# Nanobody variants against a bacterial DUF2493 domain-containing protein

The target is a DUF2493 domain-containing protein from bacteria.

Target sequence: MRVAIVGSRRFSDPERVTDYVKSLPPRASIITGSASGVDAAATKAARAKGIPVQVMPASFDELADASKSAARNQRLVDACDVLVAFWDGASKGTRATVERALDSGKEVHVFVLTKLG

Starting nanobody, numbered sequentially rather than by an antibody scheme: QVQLVESGGGLVQPGGSLRLSCAASGFTFSFRGMNWVRQPPGKGLEWVSAINKDGSKTYYADSVEGRFTIIRDNDKKMVYLQMTSLKTEDTAVYYCARVFGTIKTGNFVPGPPEGQGTQVTVSS

Co-folded model of the target and the binder:
């Protein structure tokens, strides 16, 4: 099971990401970016647990160009079975990735970091 | 571009019935869970009902359960809200919205309104 982990760069609770990765079955693999915050926490936890991680960095051009950003986000969505988002309730980039995954028919789980029920 | 067009609102007496419609385009409708949300006069948005992508699971706010029924038609790209036993507190602008996430256990994030909404007024 290939799990894409995405989230806001201003993520304030990396332990939530670490705990999620620890709960994954032994045969899971993780896809994440190379940003700070959620991506960094997911990569660190995956390596500590000994599960495969694919880092799919965004280039500077992709971050600055909406068309190239969309194409990169689609590659990330296509590479996963499930997408998991750690969202601050505001990030447009995280929202766009979630919408793209849903519109591609993927299973998507959203954790809202500013509100716990 | 995503479009959600609500219709079917109107003025009705308490105890009456209405059926709201939501016409969807610009996205793969059968991949998305759908919500009804409402905005009463002078208040914020209130979640009303949700339906998963194939229509096999439906969810309702306590205030409307037993009175409202959410229905979808994936062939026609439509969502409906059948409302019965209407009360004055049901007065609101009603919007349909795409669910933000996969509905599995009734724990999901409603998406924001994307259409103009349809006015429902329940008054004697």
């Amino acid at each position: 099971m290939r799990v894409a982990i995405v989230g806001s760069r201003r993520f304030s609770d990396p332990e939530r990401v670490t705990d999620y990765v620890k709960s994954l079955p032994p045969r899971a693999s993780i896809i994440t970016g190379s940003a700070s915050g959620v991506d960094a926490a997911a990569t660190k936890a995956a390596r500590a647990k000994g599960i495969p991680v694919q880092v799919m960095p965004a280039s500077f051009d992709e971050l600055a160009d909406a068309s190239k950003s969309a194409a990169r986000n689609q590659r990330l969505v296509d590479a996963c079975d499930v997408l998991v988002a750690f969202w601050d309730g505001a990030s447009k980039g995280t929202r766009a990735t979630v919408e793209r995954a849903l519109d591609s028919g993927k299973e998507v789980h959203v954790f809202v970091l500013t509100k716990l029920g | 571009q995503v479009q959600l067009v609500e219709s079917g609102g109107g003025l009705v007496q308490p105890g009456g019935s209405l059926r709201l419609s939501c016409a969807a385009s610009g996205f793969t409708f059968s991949f998305r869970g759908m919500n009804w949300v409402r905005q009463p006069p002078g208040k914020g948005l209130e979640w009303v009902s949700a339906i998963n992508k194939d229509g096999s699971k439906t969810y309702y706010a306590d205030s409307v359960e037993g009175r409202f029924t959410i229905i979808r038609d994936n062939d026609k790209k439509m969502v409906y809200l059948q409302m019965t036993s209407l009360k004055t507190e049901d007065t609101a602008v009603y919007y349909c919205a795409r669910v933000f996430g996969t509905i599995k256990t009734g724990n999901f994030v409603p998406g924001p309104p994307e259409g103009q909404g349809t006015q429902v007024t329940v008054s004697s």

All structures here are predicted, and every binding outcome is computed from their interfaces rather than measured.

## Phe100→Leu

Binder Phe100, which rests against target Trp87, Arg95, Val98, Glu99 and Val110, becomes a smaller leucine. Predicted binding is about the same, so the starting design stays.

Leu100 keeps these partners except Val110, while binder Val109 picks up target Val110 and Val112. The loss and gain may offset each other.

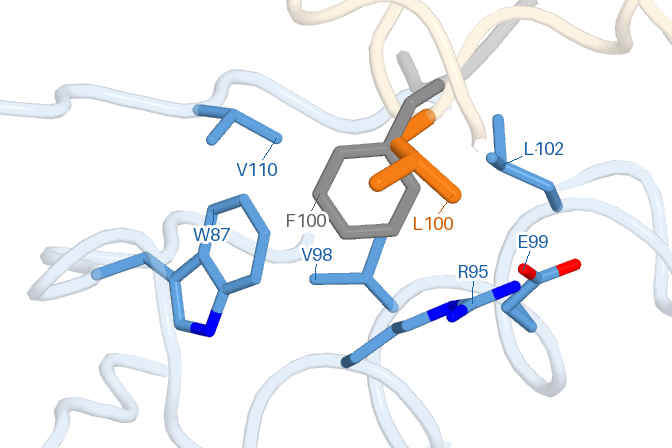
Phe100→Leu, with the old side chain in gray, the new one in orange and target residues, including Trp87, Arg95 and Val110, in blue. Each close-up shows one of several predicted models, with close polar atoms joined by dashes; the text counts only contacts that most of the models share.

## Phe100→Trp

Tryptophan replaces the same binder phenylalanine, enlarging the ring beside target Trp87 and Arg95. The change is predicted to impair binding and is dropped.

No reliable pose emerges, so the new contacts are unknown. The indole may be too bulky for the space beside the target helix.

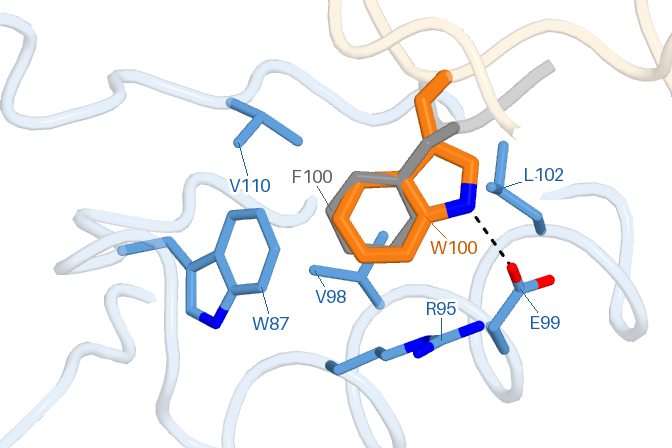
Phe100→Trp beside target Trp87, Arg95, Val98 and Glu99.

## Arg32→His and Arg98→Lys

Two binder arginines change together. Arg32 forms salt bridges with target Glu99 and Asp103 and lies against Leu102, while Arg98 also pairs with Asp103. The modelled interaction gets weaker, and both arginines stay.

The variant cannot be placed with confidence. Histidine is shorter and mostly neutral, and lysine offers fewer hydrogen bonds than arginine, so pairing with the acidic helix may suffer. Neither change can be blamed individually.

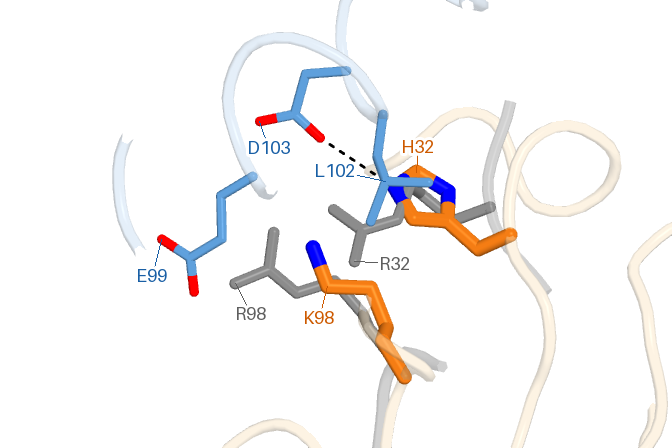
Arg32→His and Arg98→Lys with target Glu99, Leu102 and Asp103.

## Phe31→Lys

Binder Phe31 covers target Asp103, Ser104 and Gly105, where the helix ends in a loop. With lysine in its place, the nanobody is predicted to bind worse, so Phe31 remains.

The resulting pose is uncertain. A long, flexible, charged chain may cover the helix end poorly, even with an aspartate nearby.

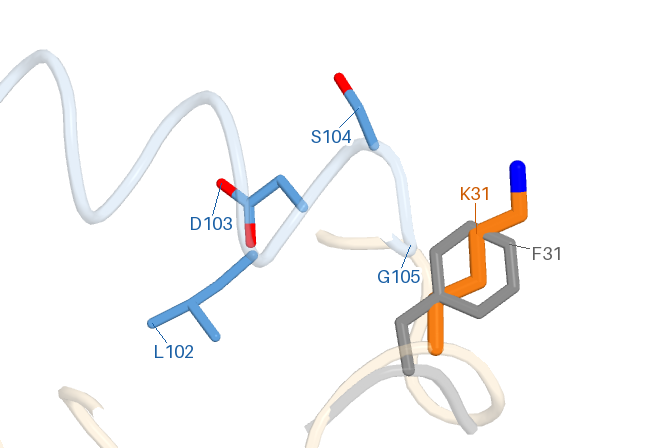
Phe31→Lys near target Asp103, Ser104 and Gly105.

## Arg32→Phe

Phenylalanine takes the place of binder Arg32, which bridges to target Glu99 and Asp103 and touches Leu102. This variant is expected to be a weaker binder and is set aside.

The model does not settle on a placement. A plausible cost is that phenylalanine has no polar group to offer either carboxylate.

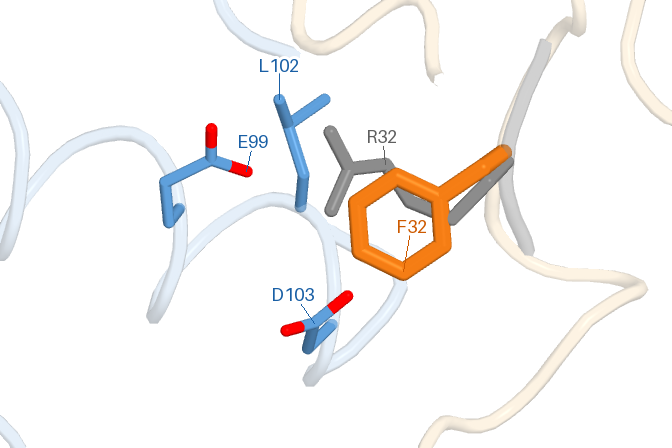
Arg32→Phe, overlaid on the earlier design's pose, with target Glu99, Leu102 and Asp103.

## Phe31→Ser and Arg32→Asp

This variant replaces both binder Phe31, over target Asp103 to Gly105, and binder Arg32, paired with target Glu99 and Asp103. Together the changes are predicted to impair binding, and neither is kept.

There are no dependable contacts to inspect. Aspartate could repel the acidic helix and serine offers little packing surface, but their effects cannot be separated.

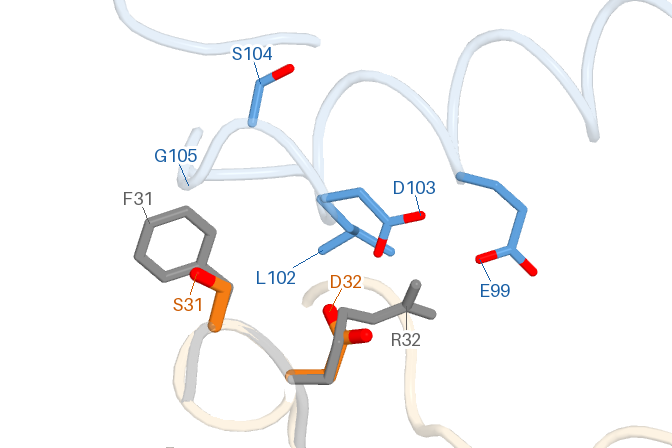
Phe31→Ser and Arg32→Asp, superimposed on the earlier pose, with target Glu99 and Leu102 to Gly105.

## Phe100→Asn

Binder Phe100, whose neighbours include target Trp87, Val98 and Val110, becomes a small, polar asparagine. The modelled interaction weakens, leaving the starting design as the best design so far.

Where Asn100 sits is unclear. An amide probably gains too little from this largely nonpolar patch to make up for shedding its water.

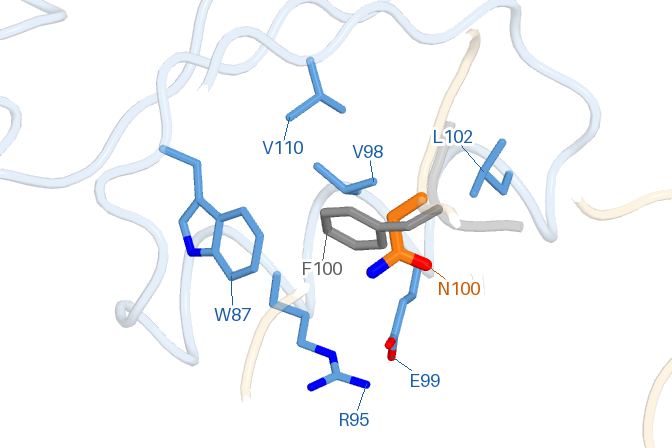
Phe100→Asn among target Trp87, Arg95, Val98 and Val110.

## Arg32→Lys

Lysine preserves the charge with which binder Arg32 meets target Glu99 and Asp103. The variant is predicted to bind worse and is not carried forward.

Its geometry is unresolved, but positive charge alone appears insufficient here. Arginine's broad, flat end may combine packing and hydrogen bonding in a way that lysine cannot.

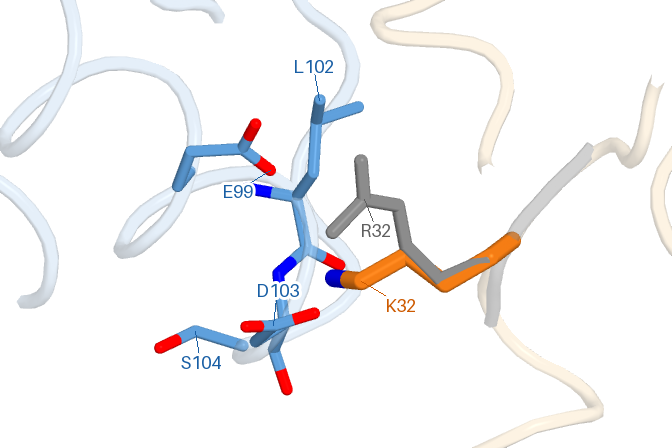
Arg32→Lys, placed on the earlier pose, beside target Glu99, Leu102, Asp103 and Ser104.

## Gly101→Ser

Binder Gly101, which only grazes target Leu102, Val108 and Val110, becomes serine. The change is predicted to improve binding, making this the best design so far.

Ser101 sits against target Val110, and binder Val109 now reaches target Val110 and Val112. The small side chain may fill a gap at the target strand while making the binder loop less flexible.

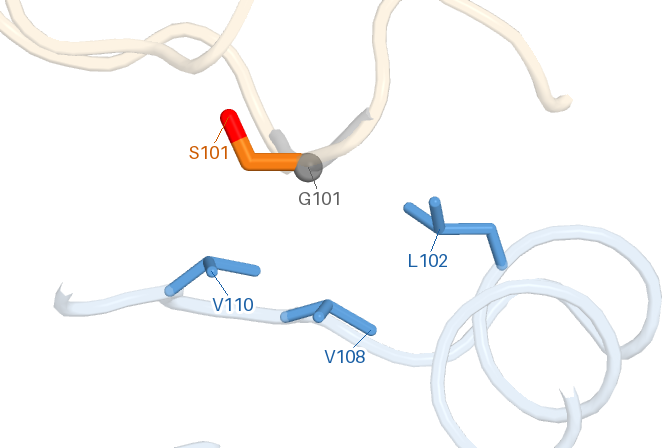
Gly101→Ser with target Leu102, Val108 and Val110.

## Arg32→Trp

In the Ser101 design, tryptophan replaces binder Arg32, the salt-bridge partner of target Glu99 and Asp103 and a neighbour of Leu102. The modelled interaction gets stronger, and Trp32 is carried forward.

The indole lies across target Glu99, Leu102 and Asp103 and donates a hydrogen bond to Asp103. A flat surface combined with a donor may be what suits this site, since phenylalanine lacks the donor and lysine the surface.

There are apparent costs. Binder Arg98 loses its bridge to target Asp103 and approaches the like-charged target Arg95, while binder Phe100 loses contact with target Trp87 and Val110.

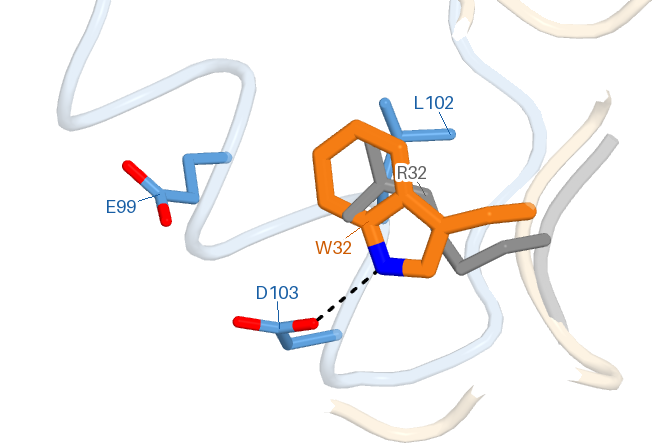
Arg32→Trp next to target Glu99, Leu102 and Asp103.

## Phe100→Leu and Gly106→Arg

Binder Phe100, now touching only target Arg95 and Val98, becomes leucine, and binder Gly106, which has no consistent target contact, becomes arginine. The result is expected to be a stronger binder, so both changes join Trp32 and Ser101.

Leu100 nestles against target Trp87 and Arg95, whereas Arg106 finds no lasting partner on the target. Regaining Trp87 may explain the improvement, although this variant alone cannot assign the credit. Leucine makes little difference in the starting design, so any benefit probably depends on the surrounding changes.

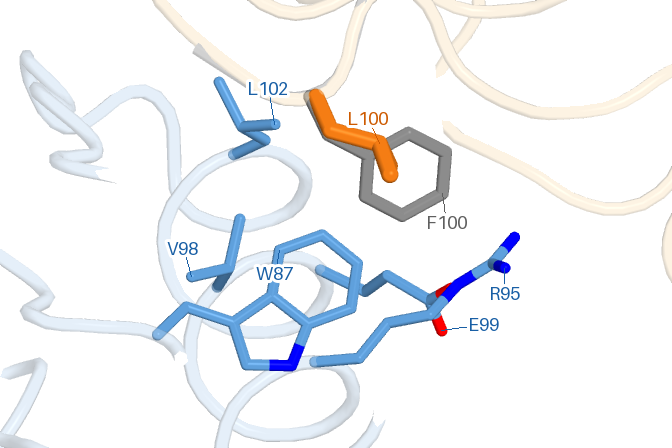
Phe100→Leu with target Trp87, Arg95, Val98, Glu99 and Leu102.

## Leu100→Tyr

Tyrosine replaces binder Leu100, which contacts target Trp87 and Arg95. The nanobody is predicted to bind far worse, and leucine stays.

Tyr100 lies along target Arg95, Val98 and Glu99 and hydrogen-bonds to Glu99, but misses Trp87. Binder Pro112 also parts from target Arg95. The added hydrogen bond seemingly cannot make up for these losses.

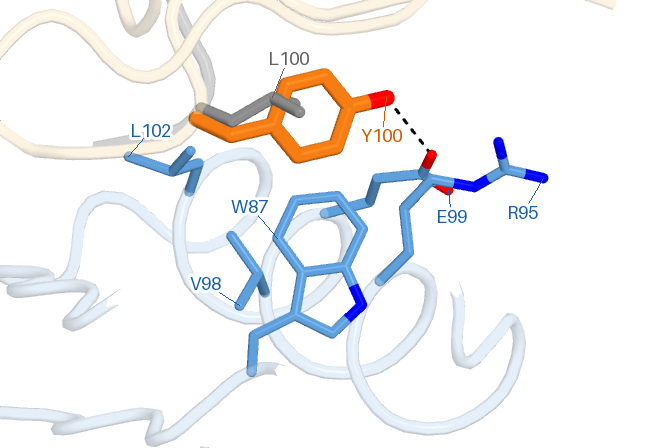
Leu100→Tyr near target Trp87, Arg95, Val98 and Glu99.

## Phe27→Ile

Binder Phe27, in only glancing contact with target Asp103, becomes isoleucine. The modelled interaction gets much weaker, and the change is rejected.

No trustworthy pose results, and so slight a contact does not explain the drop. Phe27 may support the binder loop that presents Phe31 and Trp32.

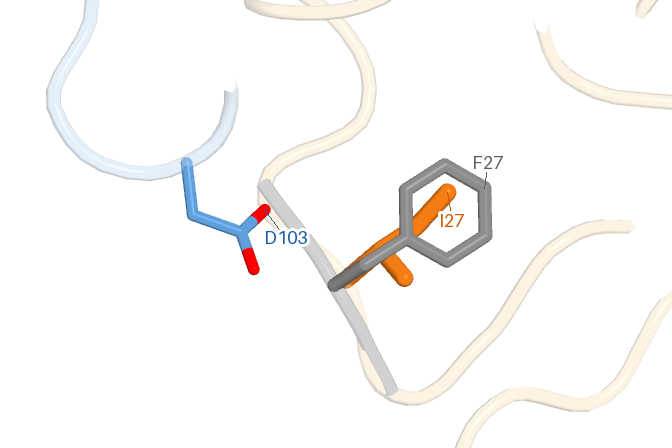
Phe27→Ile, overlaid on the earlier pose, with target Asp103.

## Phe31→Asn

Asparagine replaces binder Phe31 over target Asp103, Ser104 and Gly105. Predicted binding is essentially unchanged, and the best design so far keeps Phe31.

Asn31 hydrogen-bonds to the backbone of target Asp103 and touches Gly105. That bond may compensate for the missing ring in a way the longer lysine does not.

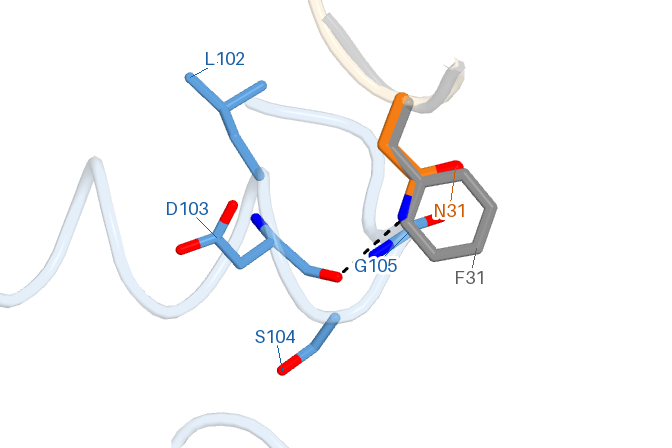
Phe31→Asn alongside target Asp103, Ser104 and Gly105.

## Leu100→Phe

Binder Leu100, against target Trp87 and Arg95, returns to phenylalanine while binder Arg106 remains. This is predicted to impair binding severely, so Leu100 is retained.

The pose shifts, and Phe100 meets target Arg95, Val98 and Glu99 but not Trp87. This comparison isolates leucine's advantage in this background. As with tyrosine, the rigid ring may not fit where it could reach Trp87.

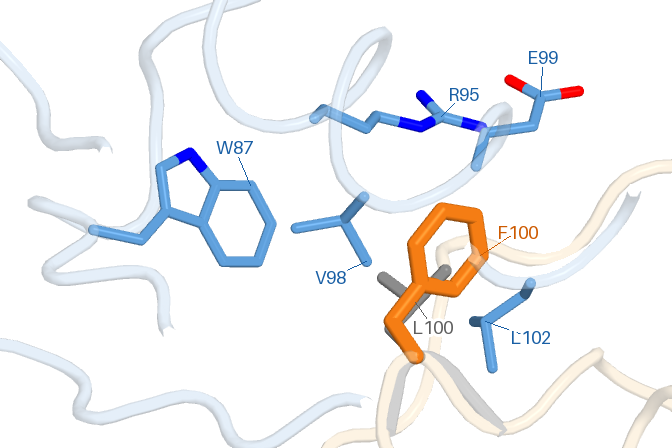
Leu100→Phe beside target Trp87, Arg95, Val98 and Glu99.

## The resulting design

The best design overall carries Arg32→Trp, Phe100→Leu, Gly101→Ser and Gly106→Arg. It is predicted to bind far better than the start, and its interface is modelled with moderate confidence.

Final sequence: QVQLVESGGGLVQPGGSLRLSCAASGFTFSFWGMNWVRQPPGKGLEWVSAINKDGSKTYYADSVEGRFTIIRDNDKKMVYLQMTSLKTEDTAVYYCARVLSTIKTRNFVPGPPEGQGTQVTVSS

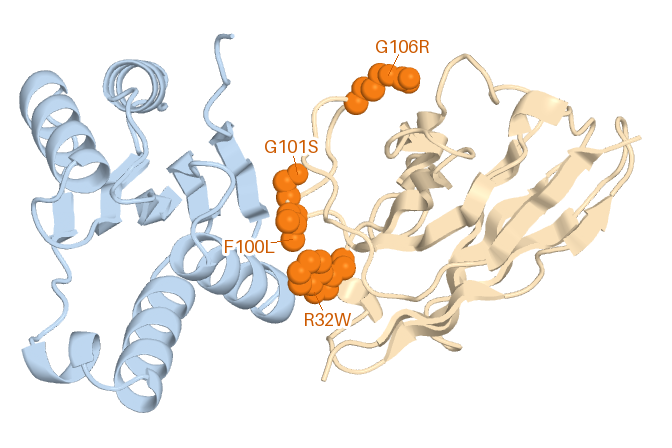
The whole final complex, with the target in pale blue, the binder in pale orange and side chains that differ from the start as orange spheres.

## What this target wants from a binder

Along the target helix at Glu99, Leu102 and Asp103, the predictions favor a broad, flat hydrogen-bond donor at binder position 32, with tryptophan ahead of arginine. Position 31 covers the helix end and accepts phenylalanine or asparagine. In the final model, binder Thr28 adds a backbone hydrogen bond to target Asp103, and binder Arg98 pairs with target Glu99.

Beside target Trp87 and Arg95, they favor a medium-sized aliphatic residue, leucine, at binder position 100 once the other changes are present. Binder Pro112 also rests on Arg95. A small serine at binder position 101 meets target Val110, while binder Val109 covers target Val110 and Val112.

On the same target strand, binder Thr102 pairs backbone to backbone with target Val108, and binder Lys104 forms a salt bridge with target Glu107. Both contacts appear in the starting and final models, though no variant tests them. Binder Arg106 has no demonstrated role.

The predictions argue against lysine at binder position 31, lysine or phenylalanine at 32, and asparagine, tryptophan or tyrosine at 100, where phenylalanine also fares poorly in the final background. They favor keeping binder Phe27 over isoleucine, even though it hardly reaches the target.